# A minibinder on the strand edge and helices of an M48 peptidase

The surface covered by this binder ran from an exposed β-strand edge across neighboring helices and loops of its target, an M48 family metallopeptidase from Sulfolobaceae. The 64-residue binder met it with two strands and two helices.

Target sequence: MPTLDTPHSILNEVIRDVLKRWGKSTRAEVQLMPFNPSILGFVRAGQETIYVNTVPLSGVNHDNLGQYLYVVILHEYLHLLGVADEREVRRMTLEIVDEKFGESSFAHNLSLNLADPRDVMLMNSWKNGRPHTYM

Starting binder: SEEEELEYYPLTLHLTPENADEYERRFKRSSDEVARFLLRMVREFKRSGAEEEEIYIPFVRRRR

Here is the predicted structure of the unmutated complex.
């Protein structure tokens, strides 16, 4: 069963779940690499690689590793599918996570622990240490 | 709102040739570690020659 929690396995699960729920899919790959520890992952629009940061990953409790990876990868995958609006991605993420893991799950709590883009300080206030969602 | 206590925030960096030099200058002067990551993203964009790029960073940890 540990192999079901690998990033590659989790990505395949995300692709299948999104296809089942919304009828959409796109080619995607996942790569683990270390970078700034404050960032869990990122993706570049128009590319197919989801980057997952090994630094914060190393601090995730083993029992929660699969759900952690699912949430991070799902969020990035929805961006690859062309969902640009973070509020929509957040809503879609919560919807699928709650169906799959339940509303009391680690995945639910992680998905909820994300600020609404409209509540985040502007990027132009970077000098004050609080970036805006769009720059 | 309750989002002020949340651990993460999303960040999207929209890059064009017109804004990339300004972002590079701004991020280069910052001591913030997230700005250093963003600086790398800006430099990679400039080297790519692309006309436009959006970089999605869905989970950025607030402080610490």
């Amino acid at each position: 069963m540990p192999t079901l929690d690998t990033p590659h396995s989790i990505l395949n699960e995300v692709i299948r779940d999104v296809l089942k729920r919304w009828g959409k899919s796109t080619r995607a790959e996942v790569q683990l690499m270390p970078f700034n520890p404050s960032i869990l992952g990122f993706v570049r629009a128009g590319q197919e690689t989801i980057y997952v940061n090994t630094v914060p990953l190393s601090g995730v409790n083993h029992d929660n590793l699969g759900q952690y990876l699912y949430v991070v990868i799902l969020h990035e995958y929805l961006h690859l599918l062309g969902v640009a609006d973070e509020r929509e991605v957040r809503r879609m993420t919560l919807e699928i996570v709650d169906e799959k893991f339940g509303e009391s799950s680690f995945a639910h709590n992680l998905s909820l622990n994300l600020a609404d883009p409209r509540d985040v300080m502007l990027m132009n206030s970077w000098k004050n240490g609080r970036p805006h969602t769009y720059m | 709102s309750e989002e002020e206590e949340l651990e993460y925030y999303p960040l999207t960096l929209h890059l064009t040739p017109e804004n990339a030099d300004e972002y590079e200058r701004r991020f280069k002067r910052s001591s913030d570690e997230v700005a250093r990551f963003l600086l790398r993203m800006v430099r990679e964009f400039k080297r790519s020659g692309a006309e436009e790029e959006e970089i999605y960073i869905p989970f950025v940890r607030r402080r610490r």

All structures were modelled, and every verdict on binding came from a prediction about the interface, not a measurement. Each mutant was compared with the parent sequence, meaning the best design up to that point. Substituted residues always belong to the binder.

## The first strand

P10S+E33L replaced Pro10, a strand residue lying against target Glu86, Leu114 and Pro117, and Glu33, which made a backbone hydrogen bond from the second helix to target Asn36. The calculation favored this mutant, and it became the parent sequence. In a shifted pose, Ser10 hydrogen-bonded to target His75, Glu86 and the Leu114 backbone, while Leu33 only grazed the target. Serine's hydroxyl and backbone NH plausibly helped, although neither substitution was tested alone.

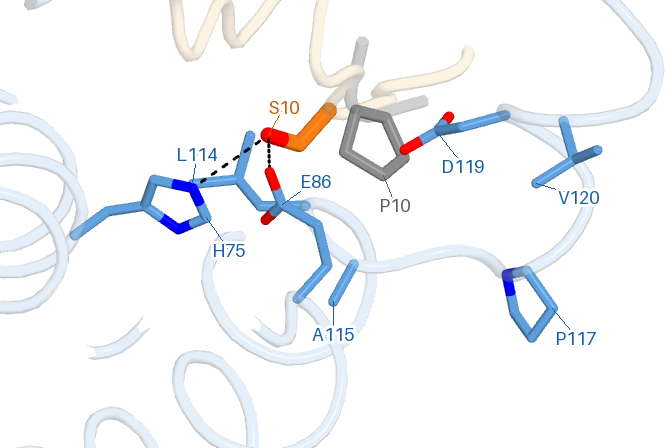
P10S, with the old side chain gray, the new one orange, and target residues including His75, Glu86 and Leu114 blue. Here and below, any dashes link polar atoms that lie close in one sampled model; the discussion ignores those that don't recur across predictions.

E7Y+Y8M changed Glu7, which brushed target Met135, and Tyr8, which rested on target Leu40, Leu110 and Asn113. It was strongly disfavored. Tyr7 reached Asn113 and Met8 kept the leucine contacts, so perhaps a flexible chain filled that patch less well than a ring.

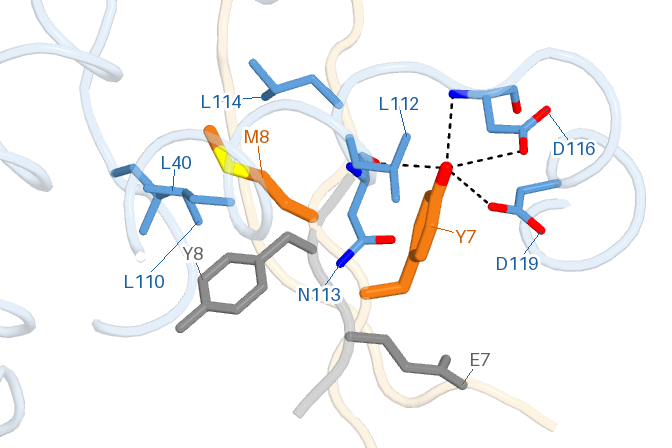
E7Y+Y8M beside target Leu40, Leu110 and Asn113.

## The helical face

R26E+D32V altered first-helix Arg26, against target Trp126 and Lys127, and loop residue Asp32, also against Trp126. The calculation disfavored it heavily. The binder moved, Glu26 met target His132, and Val32 had no stable partner. Loosened packing around Trp126 was a likely cost.

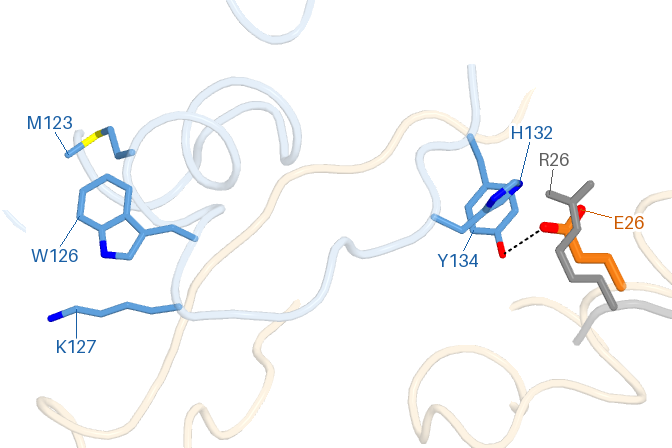
R26E near target Trp126, Lys127 and His132.

R40Y+R63I replaced second-helix Arg40, hydrogen-bonded to target Asn36, and Arg63, free in the tail. The calculation was indifferent, and the parent sequence stayed. Neither new residue held a contact, suggesting that the Arg40 bond was dispensable.

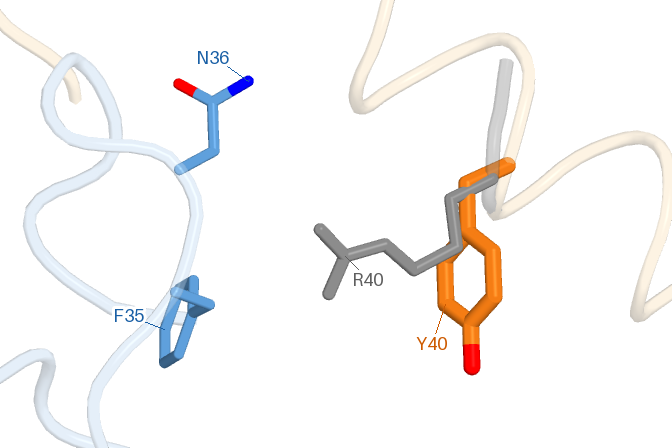
R40Y near target Phe35 and Asn36.

## The two strands and the target's polar center

E54T+F59Y changed second-strand Glu54, backbone-paired with target Ala45, and Phe59, against target Ile39 and Leu122. This mutant was favored and carried forward. Thr54 kept the pairing, Tyr59 kept Ile39, and binder Tyr9 gained target Pro117 and Val120. Threonine's preference for strands may have helped, but the contacts gave no clear explanation.

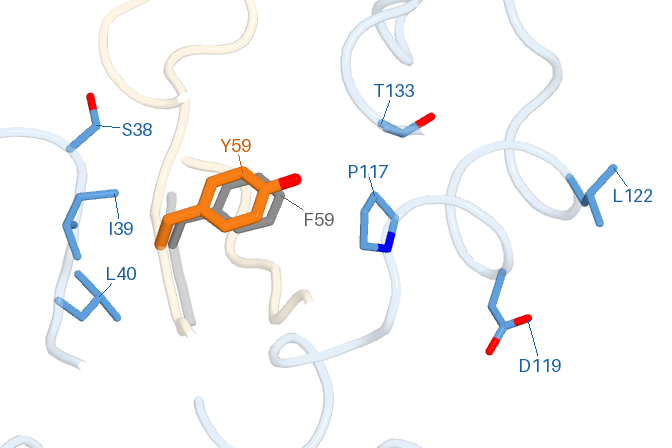
F59Y near target Ile39, Asp119 and Leu122.

E7L+E53L+R63M replaced second-strand Glu53, salt-bridged to target Arg44, and two residues without lasting contacts. It was strongly disfavored. Leu53 still touched Arg44 in a shifted pose, but the loss of a polar partner for that arginine probably hurt.

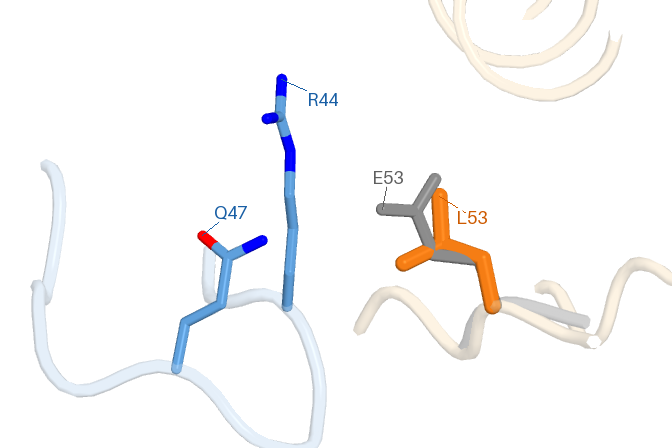
E53L beside target Arg44 and Gln47.

L11I+P58R changed first-strand Leu11, which skimmed target Glu86 and Pro117, and second-strand Pro58, which lay against target Leu40, Gly41 and Glu76. The calculation disfavored the pair by a wide margin. Arg58 bonded to target His75 and Glu86, but the pose moved, binder Tyr9 lost its packing and Ser10 lost His75. The new bonds apparently did not offset the disruption in this background.

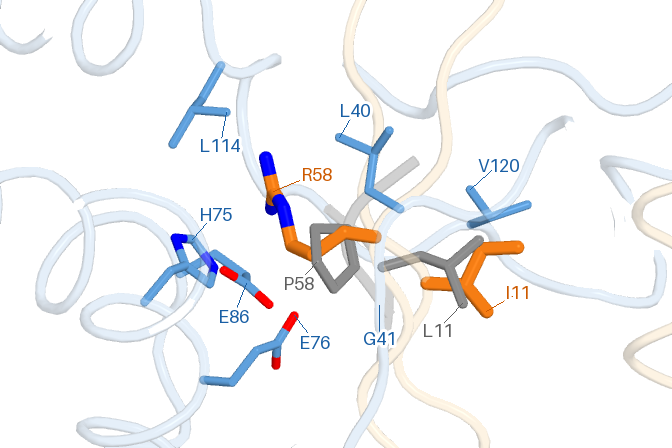
L11I+P58R with target His75, Glu76 and Glu86.

E7D+I55V+I57V shortened the unengaged Glu7 and two second-strand isoleucines, which touched target Phe42 and Ile39 respectively. It was neither favored nor disfavored, and was not kept. Both valines preserved those contacts, so smaller β-branched side chains seemed sufficient.

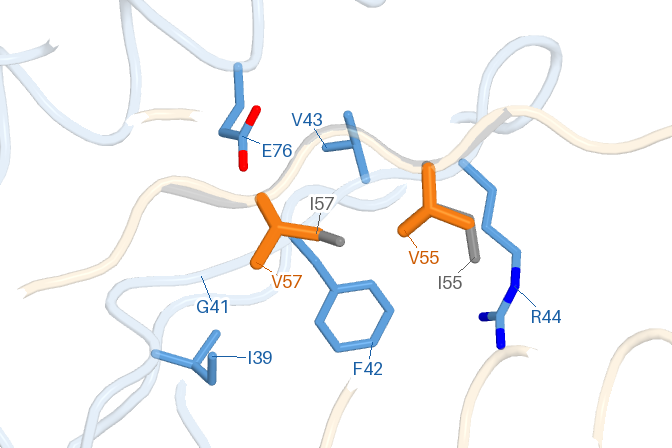
I55V+I57V beside target Ile39 and Phe42.

S10Y+L11V+T12F replaced Ser10, hydrogen-bonded to target His75 and Glu86, the marginally engaged Leu11, and Thr12, also bonded to Glu86. It was strongly disfavored, and no reliable pose emerged. Aromatic rings may have crowded this polar site.

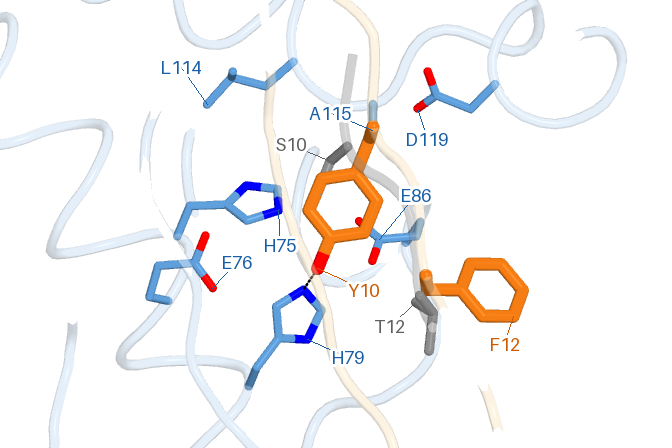
S10Y+T12F with target His75, His79 and Glu86.

Y9G+E53Q+P58R changed Tyr9, on target Pro117 and Val120, Glu53, paired with target Arg44, and Pro58, on target Leu40, Gly41 and Glu76. The calculation favored this mutant, making it the parent sequence. The binder shifted, and Arg58 formed salt bridges with target Glu76 and Glu86, a hydrogen bond to His75, and backbone bonds to Leu40 and Gly41. Gln53 stayed against Arg44 and hydrogen-bonded to target Gln47 and the Ala45 backbone. Gly9 made little contact, while binder Glu7 gained a salt bridge to target Arg118.

Arginine's positive charge suits a pair of glutamates, yet P58R had been strongly disfavored alongside L11I. Removing Tyr9 may have let the first strand settle around it, although no substitution could be credited alone.

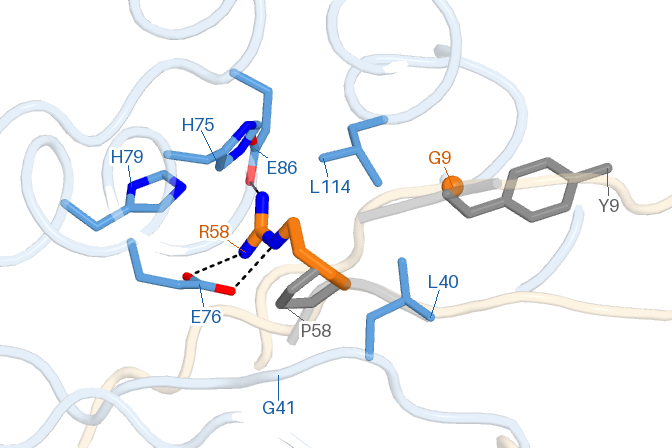
Y9G+P58R with target His75, Glu76 and Glu86.

## The first strand and the target helix bearing Trp126

T12H+L38W altered Thr12, now only grazing target Glu86, and second-helix Leu38, against target Trp126. The pair was disfavored. Trp38 retained Trp126 and His12 brushed target Met123, but binder Ile55 and Tyr56 lost some packing, possibly because of the added bulk.

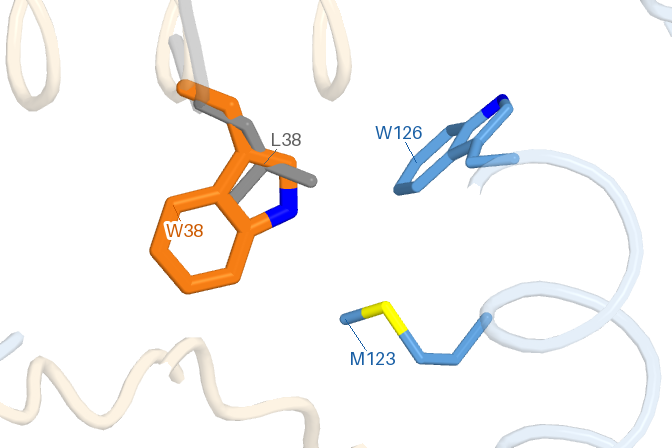
L38W beside target Met123 and Trp126.

L11E+R40K+E44Q replaced Leu11, now resting on target Asp119 and Met123, the unengaged Arg40, and second-helix Glu44, salt-bridged to target Arg44. The calculation strongly disfavored it. The pose changed, Glu11 and Lys40 held no contacts, and Gln44 made only a hydrogen bond to Arg44. Repulsion between Glu11 and Asp119 could have compounded the lost salt bridge.

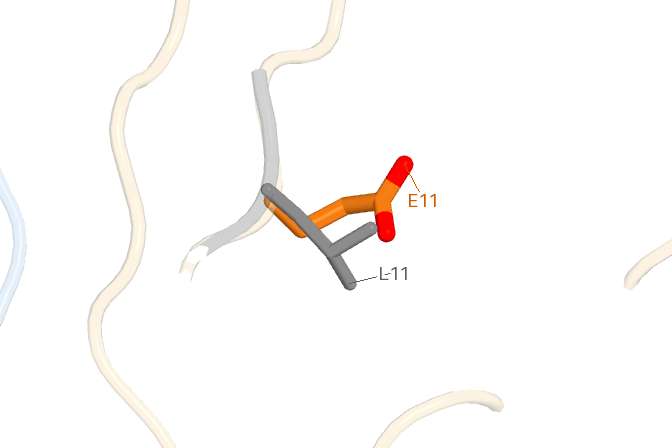
L11E, with the old binder laid onto the new pose and no target residue near enough to draw.

S10Y+R40E changed Ser10, which touched target Glu86 and bonded to the Leu114 backbone, along with the free Arg40. It was heavily disfavored. Tyr10 kept Glu86 but lost the hydrogen bond, and Glu40 found no partner. Both Tyr10 mutants thus hinted that this position had little room.

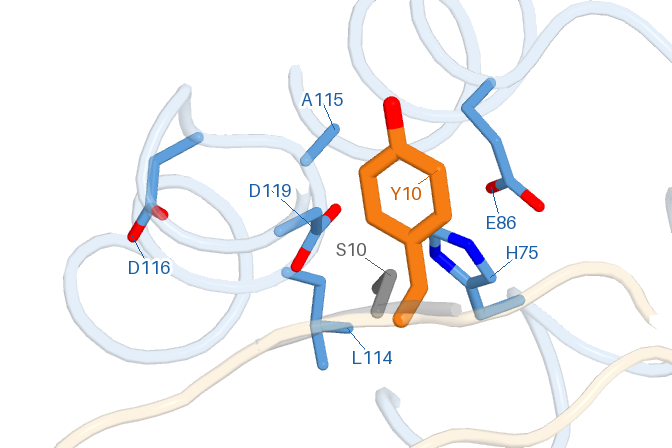
S10Y near target Glu86 and Leu114.

L11M+A35R replaced Leu11, on target Asp119 and Met123, and second-helix Ala35, on target Trp126. The calculation disfavored this mutant. Met11 kept only Met123, and Arg35 touched Trp126 while binder Asp32 lost it. The long arginine may have disturbed that cluster.

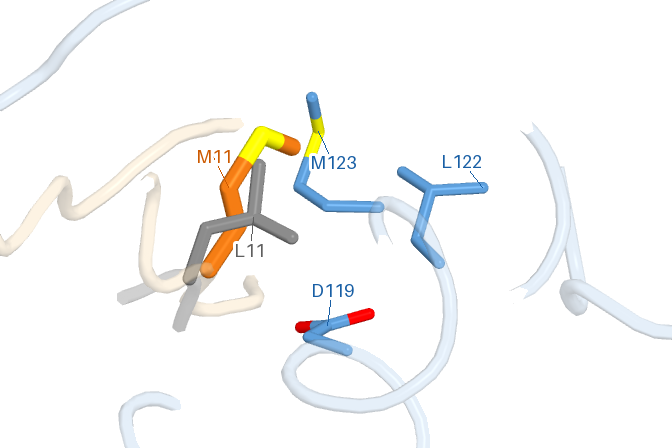
L11M beside target Asp119 and Met123.

## Along the target's strand edge

Y8I+I57H changed Tyr8, seated on target Leu40, Leu110, Asn113 and Leu114, and Ile57, on target Ile39 and Phe42. It was strongly disfavored. In a shifted pose, Ile8 lost Leu110 and Leu114, while His57 kept the same neighbors. Poorer coverage of the leucines and a polar ring on a greasy surface were both plausible causes.

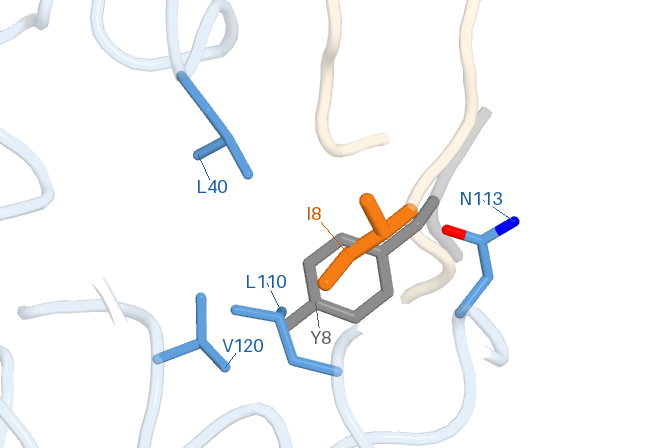
Y8I near target Leu40, Leu110 and Asn113, with the old binder laid onto the new pose.

Y59H+R61I replaced Tyr59, which leaned on target Leu122, and Arg61, which just reached it. The calculation disfavored it sharply. His59 moved to target Ile39, Ile61 held no contact, and binder Glu7 lost its salt bridge. The cost may have come from the binder's overall repositioning.

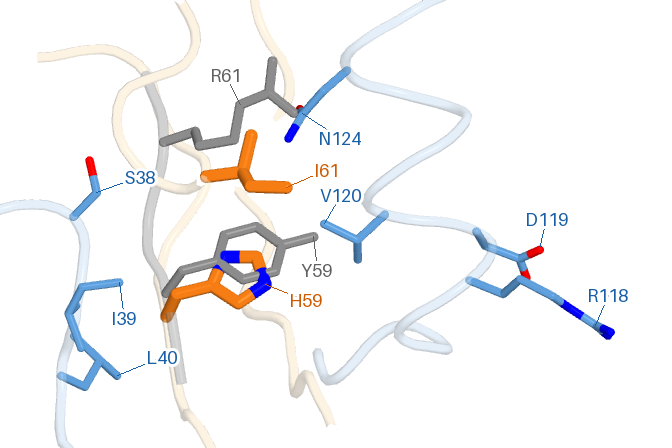
Y59H+R61I near target Ile39, Arg118 and Asp119.

D32S+Q53S shortened Asp32, against target Trp126, and Gln53, which engaged target Arg44, Ala45 and Gln47. This mutant was disfavored. Ser32 lost contact and Ser53 merely skimmed Arg44, so serine was probably too short to replace them.

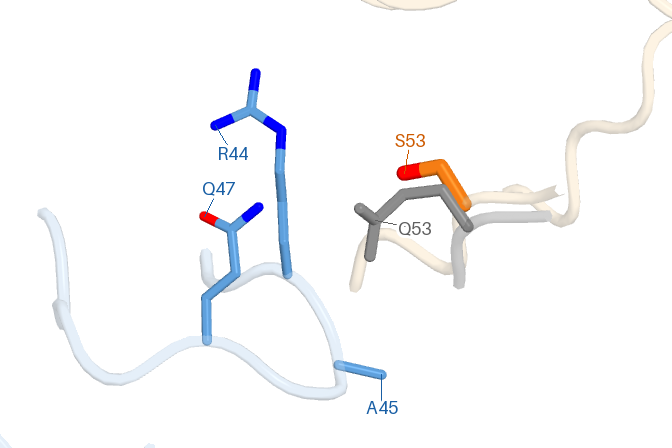
Q53S beside target Arg44, Ala45 and Gln47.

R36A+Y59V changed second-helix Arg36, lightly touching target Asn36, and Tyr59, on target Leu122. The calculation disfavored it. Ala36 remained marginal and Val59 only brushed target Ser38, Ile39 and Leu122, suggesting that valine lacked the ring's reach.

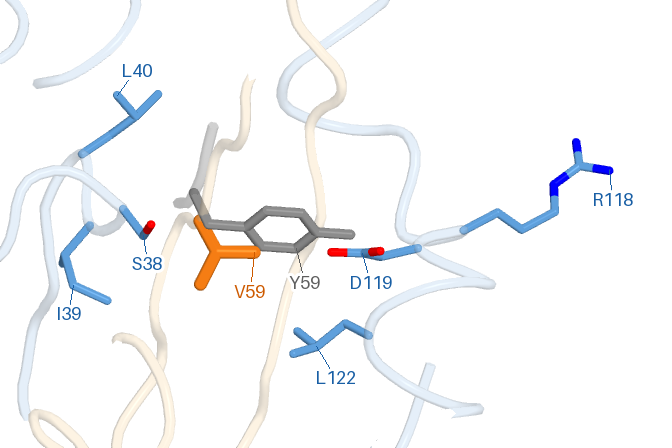
Y59V near target Ser38, Ile39 and Leu122.

## The whole interface

The best design carried Y9G+P10S+E33L+E53Q+T54 in place of Glu54, together with P58R+F59Y. The calculation strongly favored it over the start, and its predicted interface was confident.

Final binder: SEEEELEYGSLTLHLTPENADEYERRFKRSSDLVARFLLRMVREFKRSGAEEQTIYIRYVRRRR

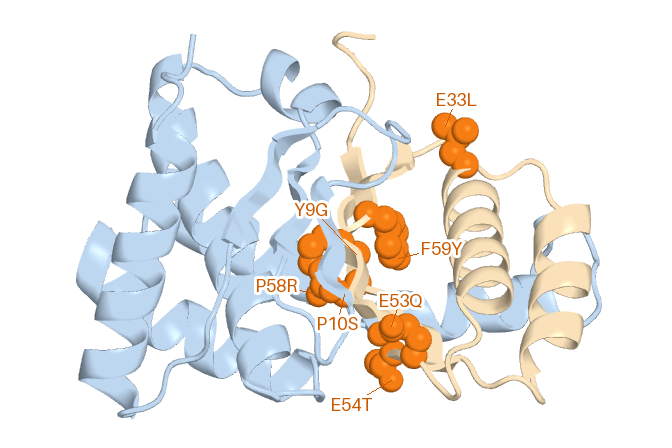
The final complex, with the target pale blue, the binder pale orange and side chains that differ from the start as orange spheres.

The predictions favored a binder strand paired along the target backbone from Ser38 to Ala45. On that strand, they preferred a long polar residue at 53, isoleucine or valine at 55 and 57, and a large aromatic at 59. Arg58 suited target Glu76 and Glu86, but was favored only together with Gly9 and Gln53. Elsewhere on the binder, they favored aromatic Tyr8 on the target's leucine patch, small polar Ser10, hydrophobic Leu11, acidic Glu44 facing target Arg44, and undisturbed packing of Arg26, Asp32, Ala35 and Leu38 around target Trp126. Binder Phe37 and Tyr56 also made broad contacts but were never varied.

The predictions argued against bulk at binder positions 10, 12, 35 and 38, negative charge at 11 or 26, loss of the ring at 8, and leucine or serine at 53. Since every mutant combined substitutions, each of these preferences remains an inference.